# Reading a nanobody interface on a bacterial YdhG-like protein

The site on this bacterial YdhG-like domain-containing protein posed a mixed chemical problem. Its strands and loops set aromatic and aliphatic side chains among lysines, an arginine and small polar groups. A binder had to cover greasy surface while compensating any polar atoms it cut off from water.

Target sequence: MNLQEQIKEYITSQPEPKRSDMQELHRLIQEVMPACKLWFLDGKNSENKTVSNPNIGYGLHTIKYADGKTREFYQVGISANKTGISVYILGLNDKTYLAKAYGNKIGKASVTGYCIKFKTLKDINRDVLESAIRYGLEHKH

Starting nanobody (VHH): QLQLVESGGGLVQAGGSMRLSCAASRNIPQLSMGWHRQAPGKQRELVAKILLDDMDYADSVKGRFTISRDNTKNTVYLQMNSLKVEDTAVYYCAALDPLAGQEYWGQGTQVTVSS

Co-folded model of the target and the binder:
């Protein structure tokens, strides 16, 4: 199954309203990040068992580890989970910035160092979400 | 290879608290990490997991257990409050490298909750 089919299957497997919310997020992020690399991390181990939540990833970010090794990963990611939807924004230098800048404006969401988590997209301000994503793209470290 | 070493287990009275630690041999902050437990005669079950700052819990521990991660110390924690006898198990730290599909497991630490 190719990457686009994996993403489509993942989104369509979600119950409403998560299915529609994930589809809208997928569209929004691709508008913010046109022609970006797409990722699908299926959460499966080498025995083909699902052991973690799947992620849809967008863009290319190089992670630098303390031992000097590097690894390519996504810049922005989304994941459906039991309680809602998580949006991951990687590469931020200041892990307090998202909460300070966007936490009071974003709506009904939990905002941490890398993650904006919400139950449903209708309860959050999409313009603020887009701004947080753009901030991460412009200030990645 | 990534190595995971659990610590902090032991004997505790029901209603008490305990904090488990899982030290990783290298800094891989984008791993999906978590705690599983296996009681005698039962299958291993997920207790809590964390990806970046996104945390999920089994229903049986929600509100009582908290997972956290300190990437500067390459350590994941499980804070266990309001412990019950049924929380008695060997607790395992686990990590998944989502790019390689590689799972890593610790050797486990025993938690015994006495009435």
């Amino acid at each position: 199954m190719n990457l686009q089919e994996q993403i489509k299957e993942y989104i369509t497997s979600q119950p409403e309203p998560k299915r529609s919310d994930m589809q809208e997020l997928h569209r929004l992020i691709q508008e913010v990040m046109p022609a970006c690399k797409l990722w699908f991390l299926d959460g499966k181990n080498s025995e083909n068992k699902t052991v973690s939540n799947p992620n849809i990833g967008y863009g290319l970010h190089t992670i630098k580890y303390a031992d000097g090794k590097t690894r390519e990963f996504y810049q922005v990611g989304i994941s459906a989970n039991k309680t809602g939807i998580s949006v991951y924004i990687l590469g931020l230098n200041d892990k307090t910035y998202l909460a300070k800048a966007y936490g009071n404006k974003i709506g009904k969401a939990s905002v941490t160092g890398y993650c904006i988590k919400f139950k449903t997209l209708k309860d959050i301000n999409r313009d603020v979400l887009e701004s947080a994503i753009r901030y991460g793209l412009e200030h990645k470290h | 290879q990534l190595q995971l070493v659990e610590s902090g287990g032991g004997l505790v009275q029901a209603g008490g608290s305990m904090r488990l630690s899982c030290a990783a041999s290298r800094n891989i902050p984008q791993l999906s990490m978590g705690w599983h437990r296996q009681a005698p005669g039962k299958q291993r079950e997920l207790v809590a997991k964390i990806l970046l700052d996104d945390m999920d819990y089994a229903d049986s521990v929600k509100g009582r257990f908290t997972i956290s991660r300190d990437n500067t110390k390459n350590t994941v924690y499980l804070q266990m409050n309001s412990l019950k006898v049924e929380d008695t198990a060997v607790y395992y730290c686990a990590a998944l490298d989502p790019l390689a599909g590689q799972e890593y497991w610790g050797q486990g630490t025993q938690v015994t909750v006495s009435s």

Residues are numbered sequentially along each chain, not by an antibody scheme. All structures and binding effects described here came from computation rather than laboratory measurement. Each mutant was made from, and compared with, the current lead, initially the starting design.

## The polar contacts of the three CDRs

E103N replaced a CDR3 glutamate that hydrogen-bonded to target N45 and rested against both N45 and V51. The prediction gave reason to expect much weaker binding. The mutant could not be placed reliably on the target. Asparagine is shorter and uncharged, and either difference may have undermined the contact with that loop.

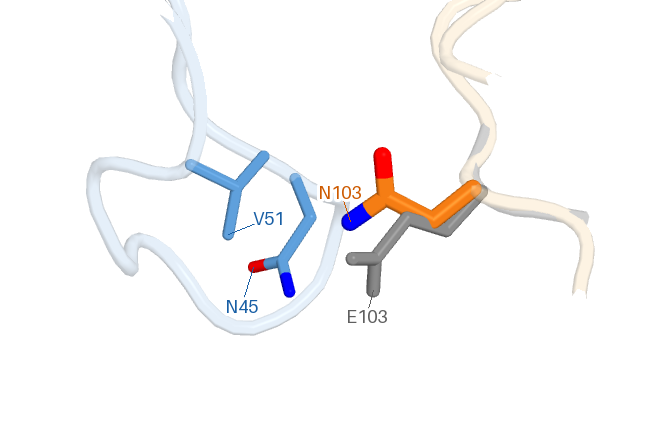
E103N laid onto the lead's pose, with the old side chain gray, the new one orange, and target N45 and V51 blue. In every panel, a dashed line is a polar contact in that particular model; the discussion ignores those that don't recur across predictions.

D54L altered a CDR2 aspartate that hydrogen-bonded to target S86 and Y88, formed a salt bridge with K117, and lay against Y88, C115 and K117. Its predicted standing was far below the current lead, and no dependable binding geometry emerged. Leucine has a similar branched shape but no charge or hydrogen-bonding atoms in its side chain, so shape alone seemed insufficient.

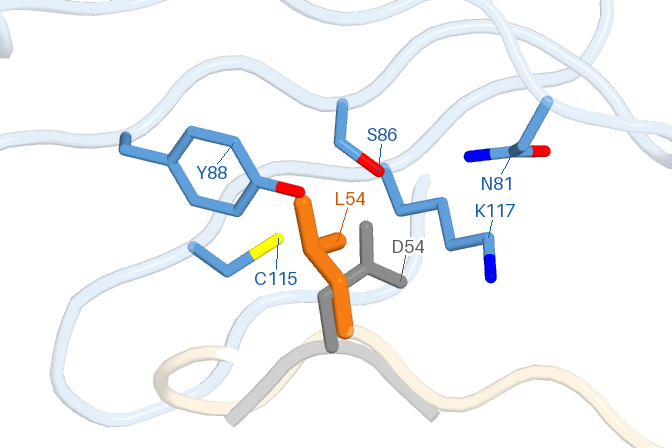
D54L laid onto the lead's pose near target S86, Y88, C115 and K117.

Next came S32I, at a CDR1 serine hydrogen-bonded to target S52. The predicted call was little change in binding, and the lead stayed. I32 only grazed S52, and binder K49 and D56 lost their hydrogen bonds to target N53. New contacts, including binder L52 with target L90 and a hydrogen bond from binder D53 to target T112, may have compensated.

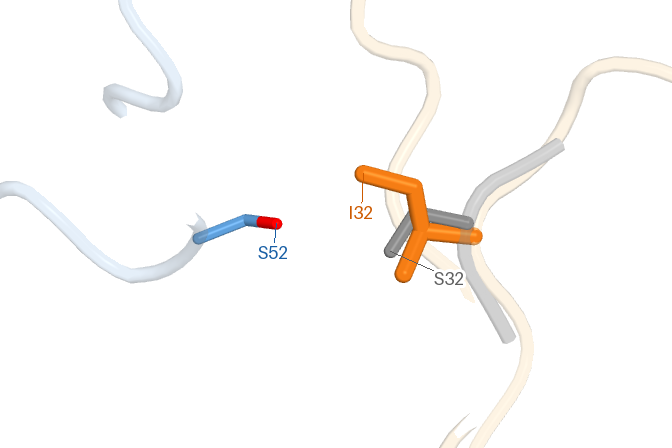
S32I beside target S52.

K49N was examined in CDR2, where the lysine hydrogen-bonded to target N53. Predicted binding was essentially unaffected, and the substitution was not kept. N49 had no consistent partner on the target, while binder D53 gained a backbone hydrogen bond to target T112. The lysine's bond appeared dispensable, as can happen when water serves equally well.

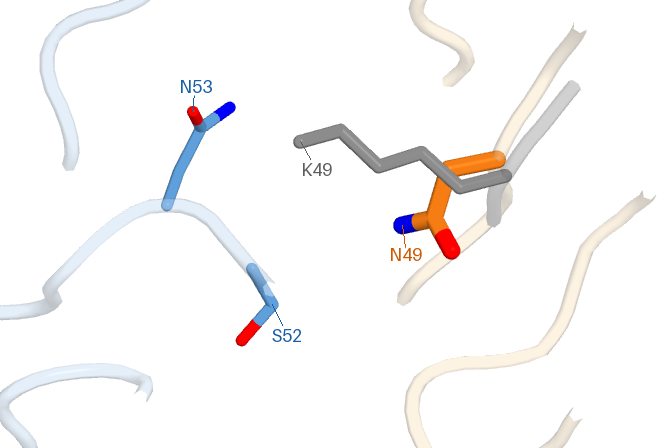
K49N beside target S52 and N53.

S32D and D97I together changed the serine bonded to target S52 and a CDR3 aspartate paired with target R71. The computed best guess was that they weakened binding greatly. No trustworthy complex was obtained. Isoleucine cannot form the salt bridge, but the new charge at binder position 32 could also have been costly, and the pair did not separate these explanations.

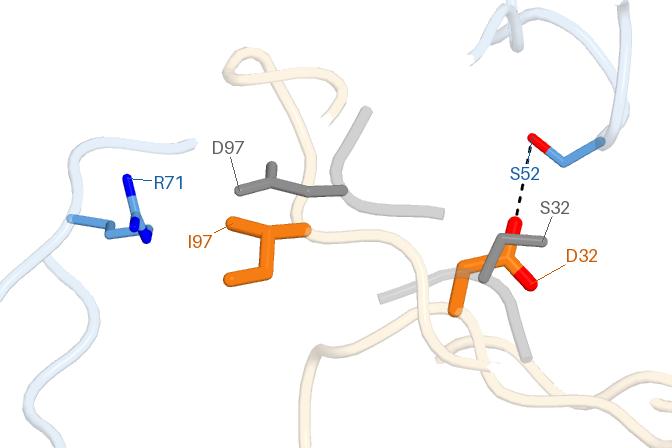
S32D and D97I with target S52 and R71.

## CDR2 and the target's strands

D54E lengthened by one carbon the binder aspartate that engaged target S86, Y88 and K117. There was reason to expect far weaker binding, and the mutant's placement was uncertain. Since the negative charge remained, the likely problem was reach: a longer side chain may not have met both hydroxyls and the lysine at once.

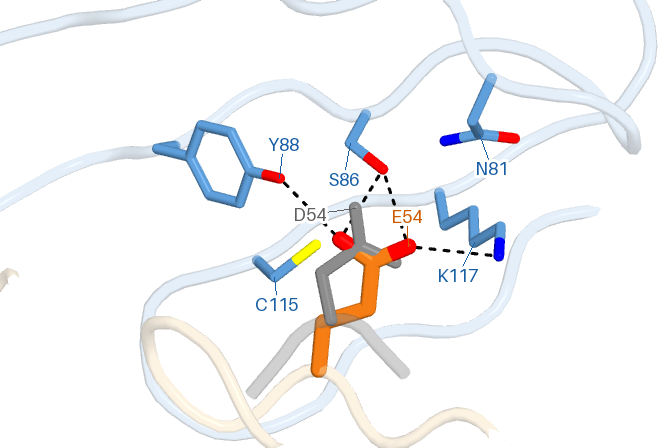
D54E among target N81, S86, Y88, C115 and K117.

D53S came paired with L99V. Binder D53 had touched target T112 and hydrogen-bonded to the backbone of G113 and Y114, while L99, in CDR3, nestled among target W39, L41, R71 and F73. In the prediction, this set underperformed the current lead, without a settled pose. Both side chains had become shorter, so either lost hydrogen bonding or looser hydrophobic packing could have been responsible.

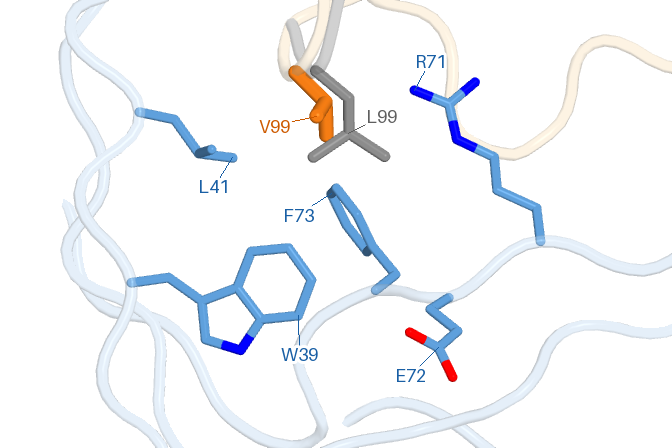
L99V among target W39, L41, R71 and F73.

D54H put an imidazole ring in place of the binder carboxylate facing target S86, Y88 and K117. The predicted call was sharply reduced binding. The new contacts could not be determined, but a bulkier, mostly neutral histidine probably supplied neither the fit nor the charge of aspartate.

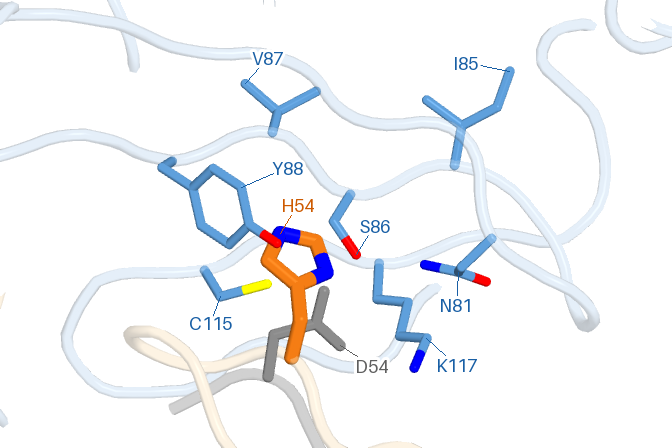
D54H laid onto the lead's pose near target S86, Y88, C115 and K117.

K49T and D54N were examined together, replacing the lysine bonded to target N53 and the aspartate paired with target K117. Predicted binding was diminished, though less severely than with the other substitutions at position 54. The complex was again poorly defined. Asparagine retains aspartate's size and some hydrogen bonding, which may have softened the loss of charge, although the contribution of K49T was not isolated.

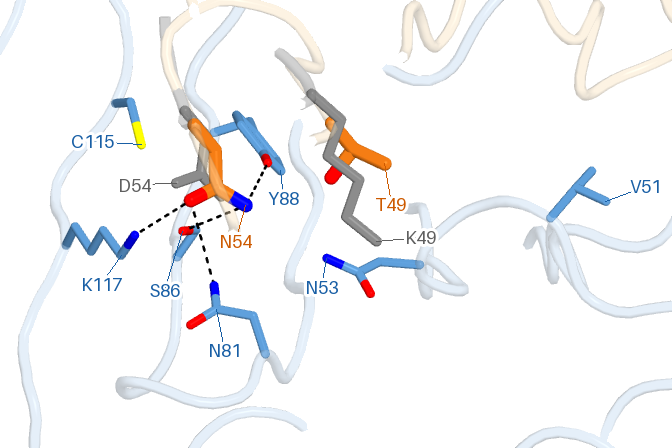
D54N and K49T with target N53, S86, Y88 and K117.

## CDR3 and its neighbours

L96E introduced an acid where a CDR3 leucine leaned on target G43, N45 and V51. The best guess from the modelling was much weaker binding. There was no reliable pose to inspect, but pressing a carboxylate against this patch would probably have stripped away its water without supplying a countercharge.

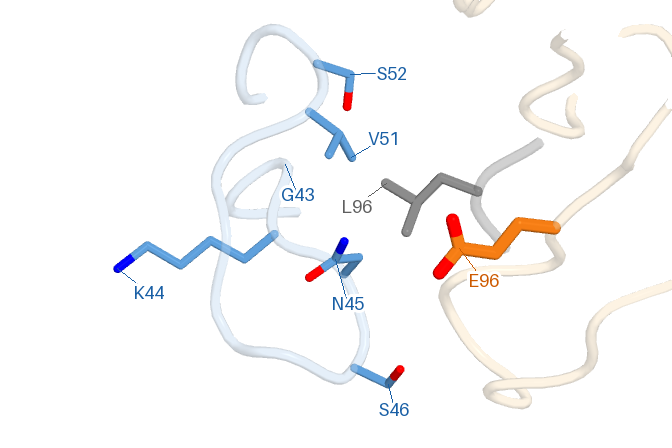
L96E near target G43, N45 and V51.

E103T placed a short, branched side chain where the binder glutamate met target N45 and V51. Binding was expected to be far weaker, and no convincing arrangement was found. Threonine and asparagine are both polar, so their shared result suggested that the position needed glutamate's length, its charge, or both.

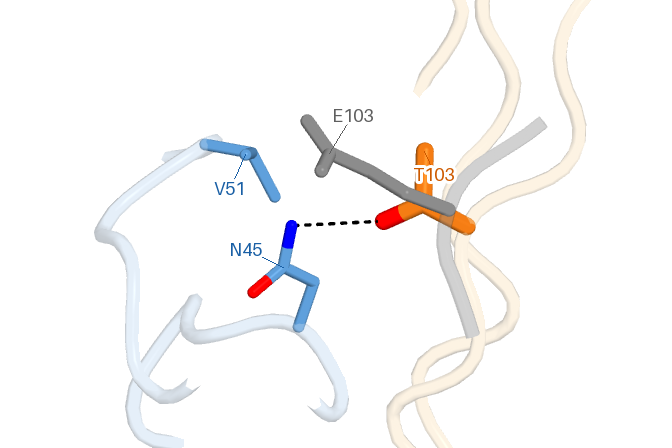
E103T beside target N45 and V51.

P98M exchanged a CDR3 proline that sat against target L41 and F73. It was predicted to outperform the current lead by a wide margin, and it became the new lead. M98 kept the contact with L41 but not F73. Elsewhere, binder D53 gained a hydrogen bond to target T112 and packing against Y114, while binder D56 lost its bond to target N53. A flexible side chain or a freer backbone may have helped the nanobody settle, but these modest contact changes did not explain so large a gain.

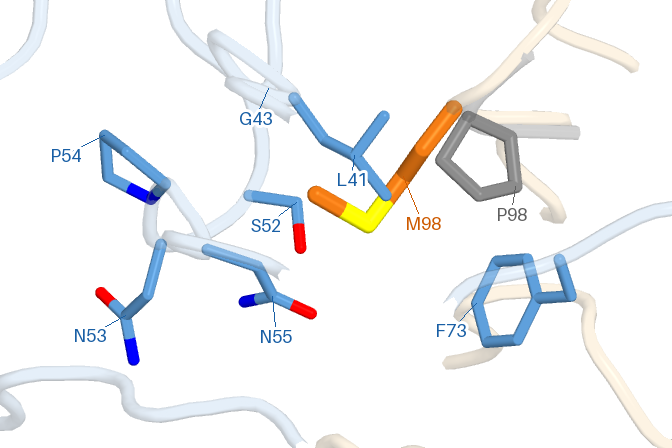
P98M near target L41, S52 and F73.

L52Q and A100Q were then made on the M98 lead, in which L52 of CDR2 lay against target Y88 and A100 of CDR3 just brushed target R71. The predicted call was reduced binding. Q52 touched target Y88 and L90, and Q100 remained marginal, while losses included binder N27 against target Y65 and binder Q30 against target I63. An amide may have suited the greasy surroundings of position 52 less well than leucine, though neither substitution was tested alone.

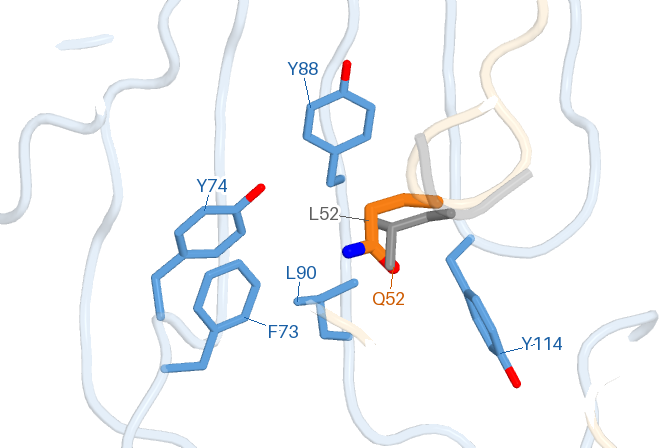
L52Q among target Y74, Y88, L90 and Y114.

L96D and L99M were examined as a pair, changing the leucine on target G43, N45 and V51 and the leucine on target W39, L41, R71 and F73. Modelled binding was greatly diminished, with no clear docking geometry. The result echoed L96E, suggesting that position 96 tolerated acids poorly, but methionine at 99 may have added to the loss.

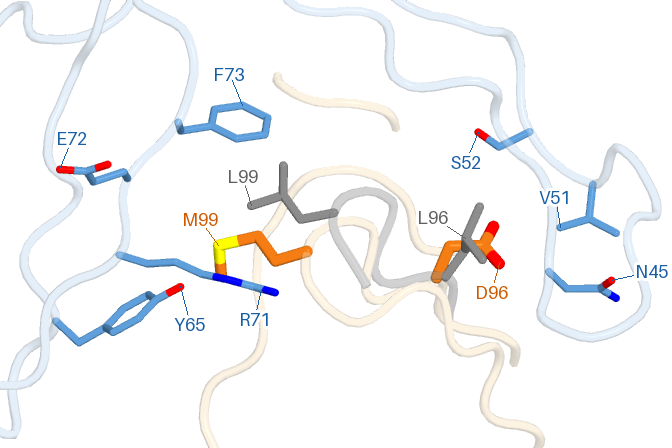
L96D and L99M laid onto the lead's pose near target N45, V51, R71 and F73.

G101L added a side chain to a CDR3 glycine whose backbone hydrogen-bonded to that of target S46. The computed best guess was a large weakening of binding. L101 touched target G43 and K44, but the backbone bond disappeared, as did the hydrogen bonds made by binder S32 and K49. Glycine's small size and flexibility probably allowed a close approach that the new packing could not replace.

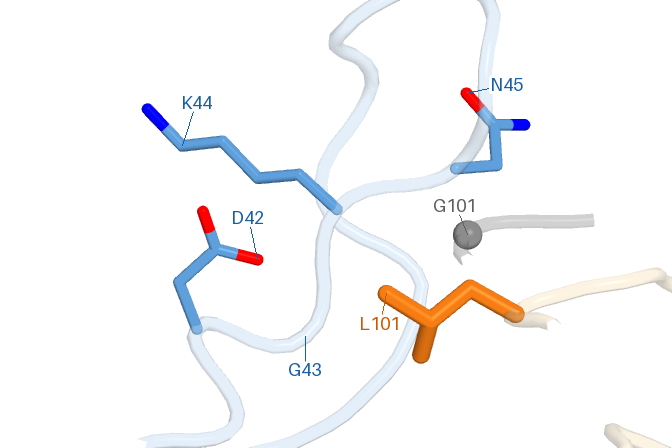
G101L beside target D42, G43, K44 and N45.

## Around the target's tyrosines

L51V and M55P changed two CDR2 residues, a leucine against target Y88 and a methionine whose backbone hydrogen-bonded to target K117. There was reason to expect weaker binding. P55 preserved the backbone bond, but V51 only skimmed target S52 and Y88. Binder D53 also shifted partners, gaining a salt bridge with target K95 and losing its bond to the G113 backbone. Either thinner packing or proline's constraint on the loop could have accounted for the decline.

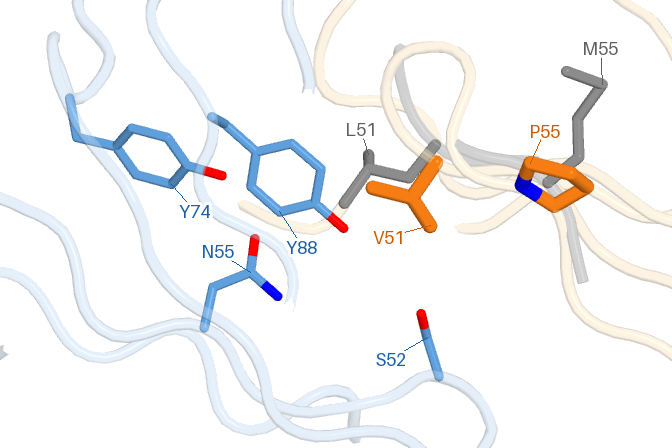
L51V and M55P with target S52, N55, Y74 and Y88.

P29F and A100S replaced a CDR1 proline resting on target Y65 and the CDR3 alanine at the edge of target R71. Their predicted standing was above the current lead, and both were carried forward alongside M98. F29 lay against target I63 and Y114, whereas S100 made no lasting contact. Binder Q30 gained packing on target R71, although binder R26 also drew near that like charge. The aromatic ring offered a plausible explanation, but an effect of serine on CDR3 could not be excluded.

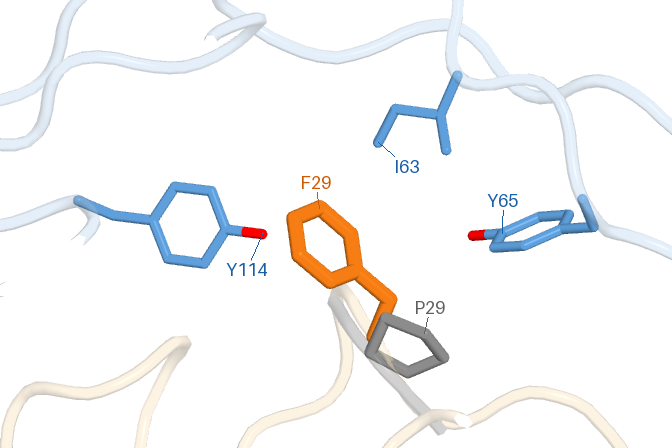
P29F with target I63, Y65 and Y114.

F29E and Q30I changed adjacent CDR1 residues. The phenylalanine had touched target I63 and Y114, while the glutamine contacted target I63, R71 and F73 and hydrogen-bonded to Y65. The predicted call was enhanced binding, and this mutant became the lead. E29 both touched and hydrogen-bonded to target Y114, which also gained a bond from binder framework residue N71. I30 lay against target I63 and F73. The pair may have matched the surface better, with a polar partner for the tyrosine and a hydrocarbon for the greasy patch, but neither substitution could be credited alone.

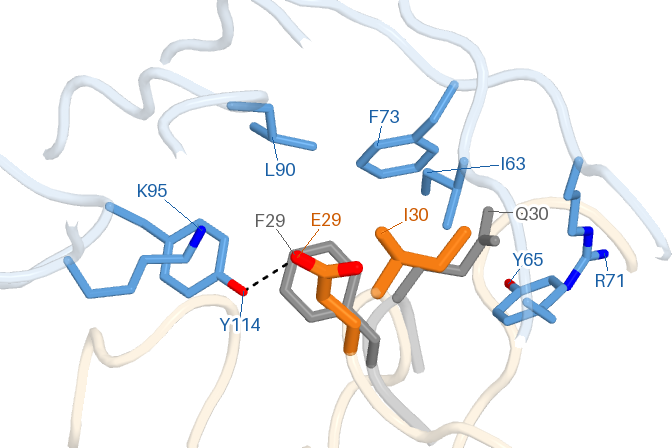
F29E and Q30I with target I63, Y65, R71, F73 and Y114.

## The interface as a whole

The best design of the series differed from the start by P29E, Q30I, P98M and A100S. It was predicted to bind far better than the starting nanobody, and its interface was modelled with confidence.

Final sequence: QLQLVESGGGLVQAGGSMRLSCAASRNIEILSMGWHRQAPGKQRELVAKILLDDMDYADSVKGRFTISRDNTKNTVYLQMNSLKVEDTAVYYCAALDMLSGQEYWGQGTQVTVSS

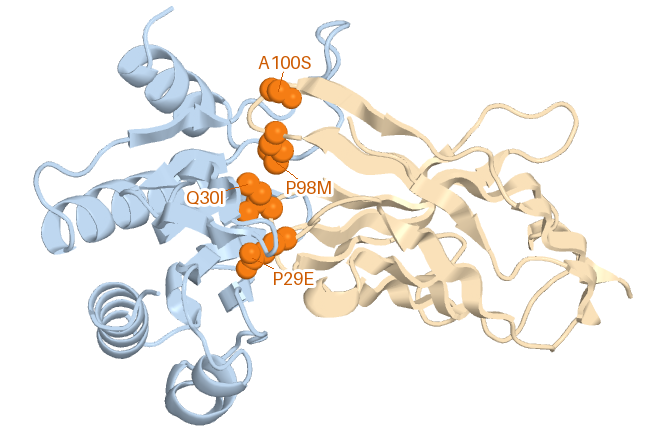
The final complex, with the target pale blue, the binder pale orange, and side chains that differ from the start shown as orange spheres.

In CDR2, the predictions favored aspartate at binder position 54, where a short acid met target S86, Y88 and K117. Every mutant that replaced it fared worse, even with glutamate. They also favored keeping binder L51, L52, D53 and M55, although that evidence came only from paired substitutions. The hydrogen bonds of binder S32 and K49 appeared to matter less.

In CDR3, they favored leucine over an acid at 96, methionine over proline at 98, glycine over a bulky residue at 101, and glutamate over shorter neutral residues at 103. Paired substitutions gave more tentative support to binder D97 opposite target R71, and to binder L99 against target W39, L41 and F73. In CDR1, the preferred combination was a glutamate at 29 facing target Y114 and a hydrophobic isoleucine at 30 on target I63 and F73. The clearest things to avoid, according to the predictions, were changing the size or charge of the acids at binder positions 54 and 103, placing an acid at 96, and crowding the backbone contact at 101.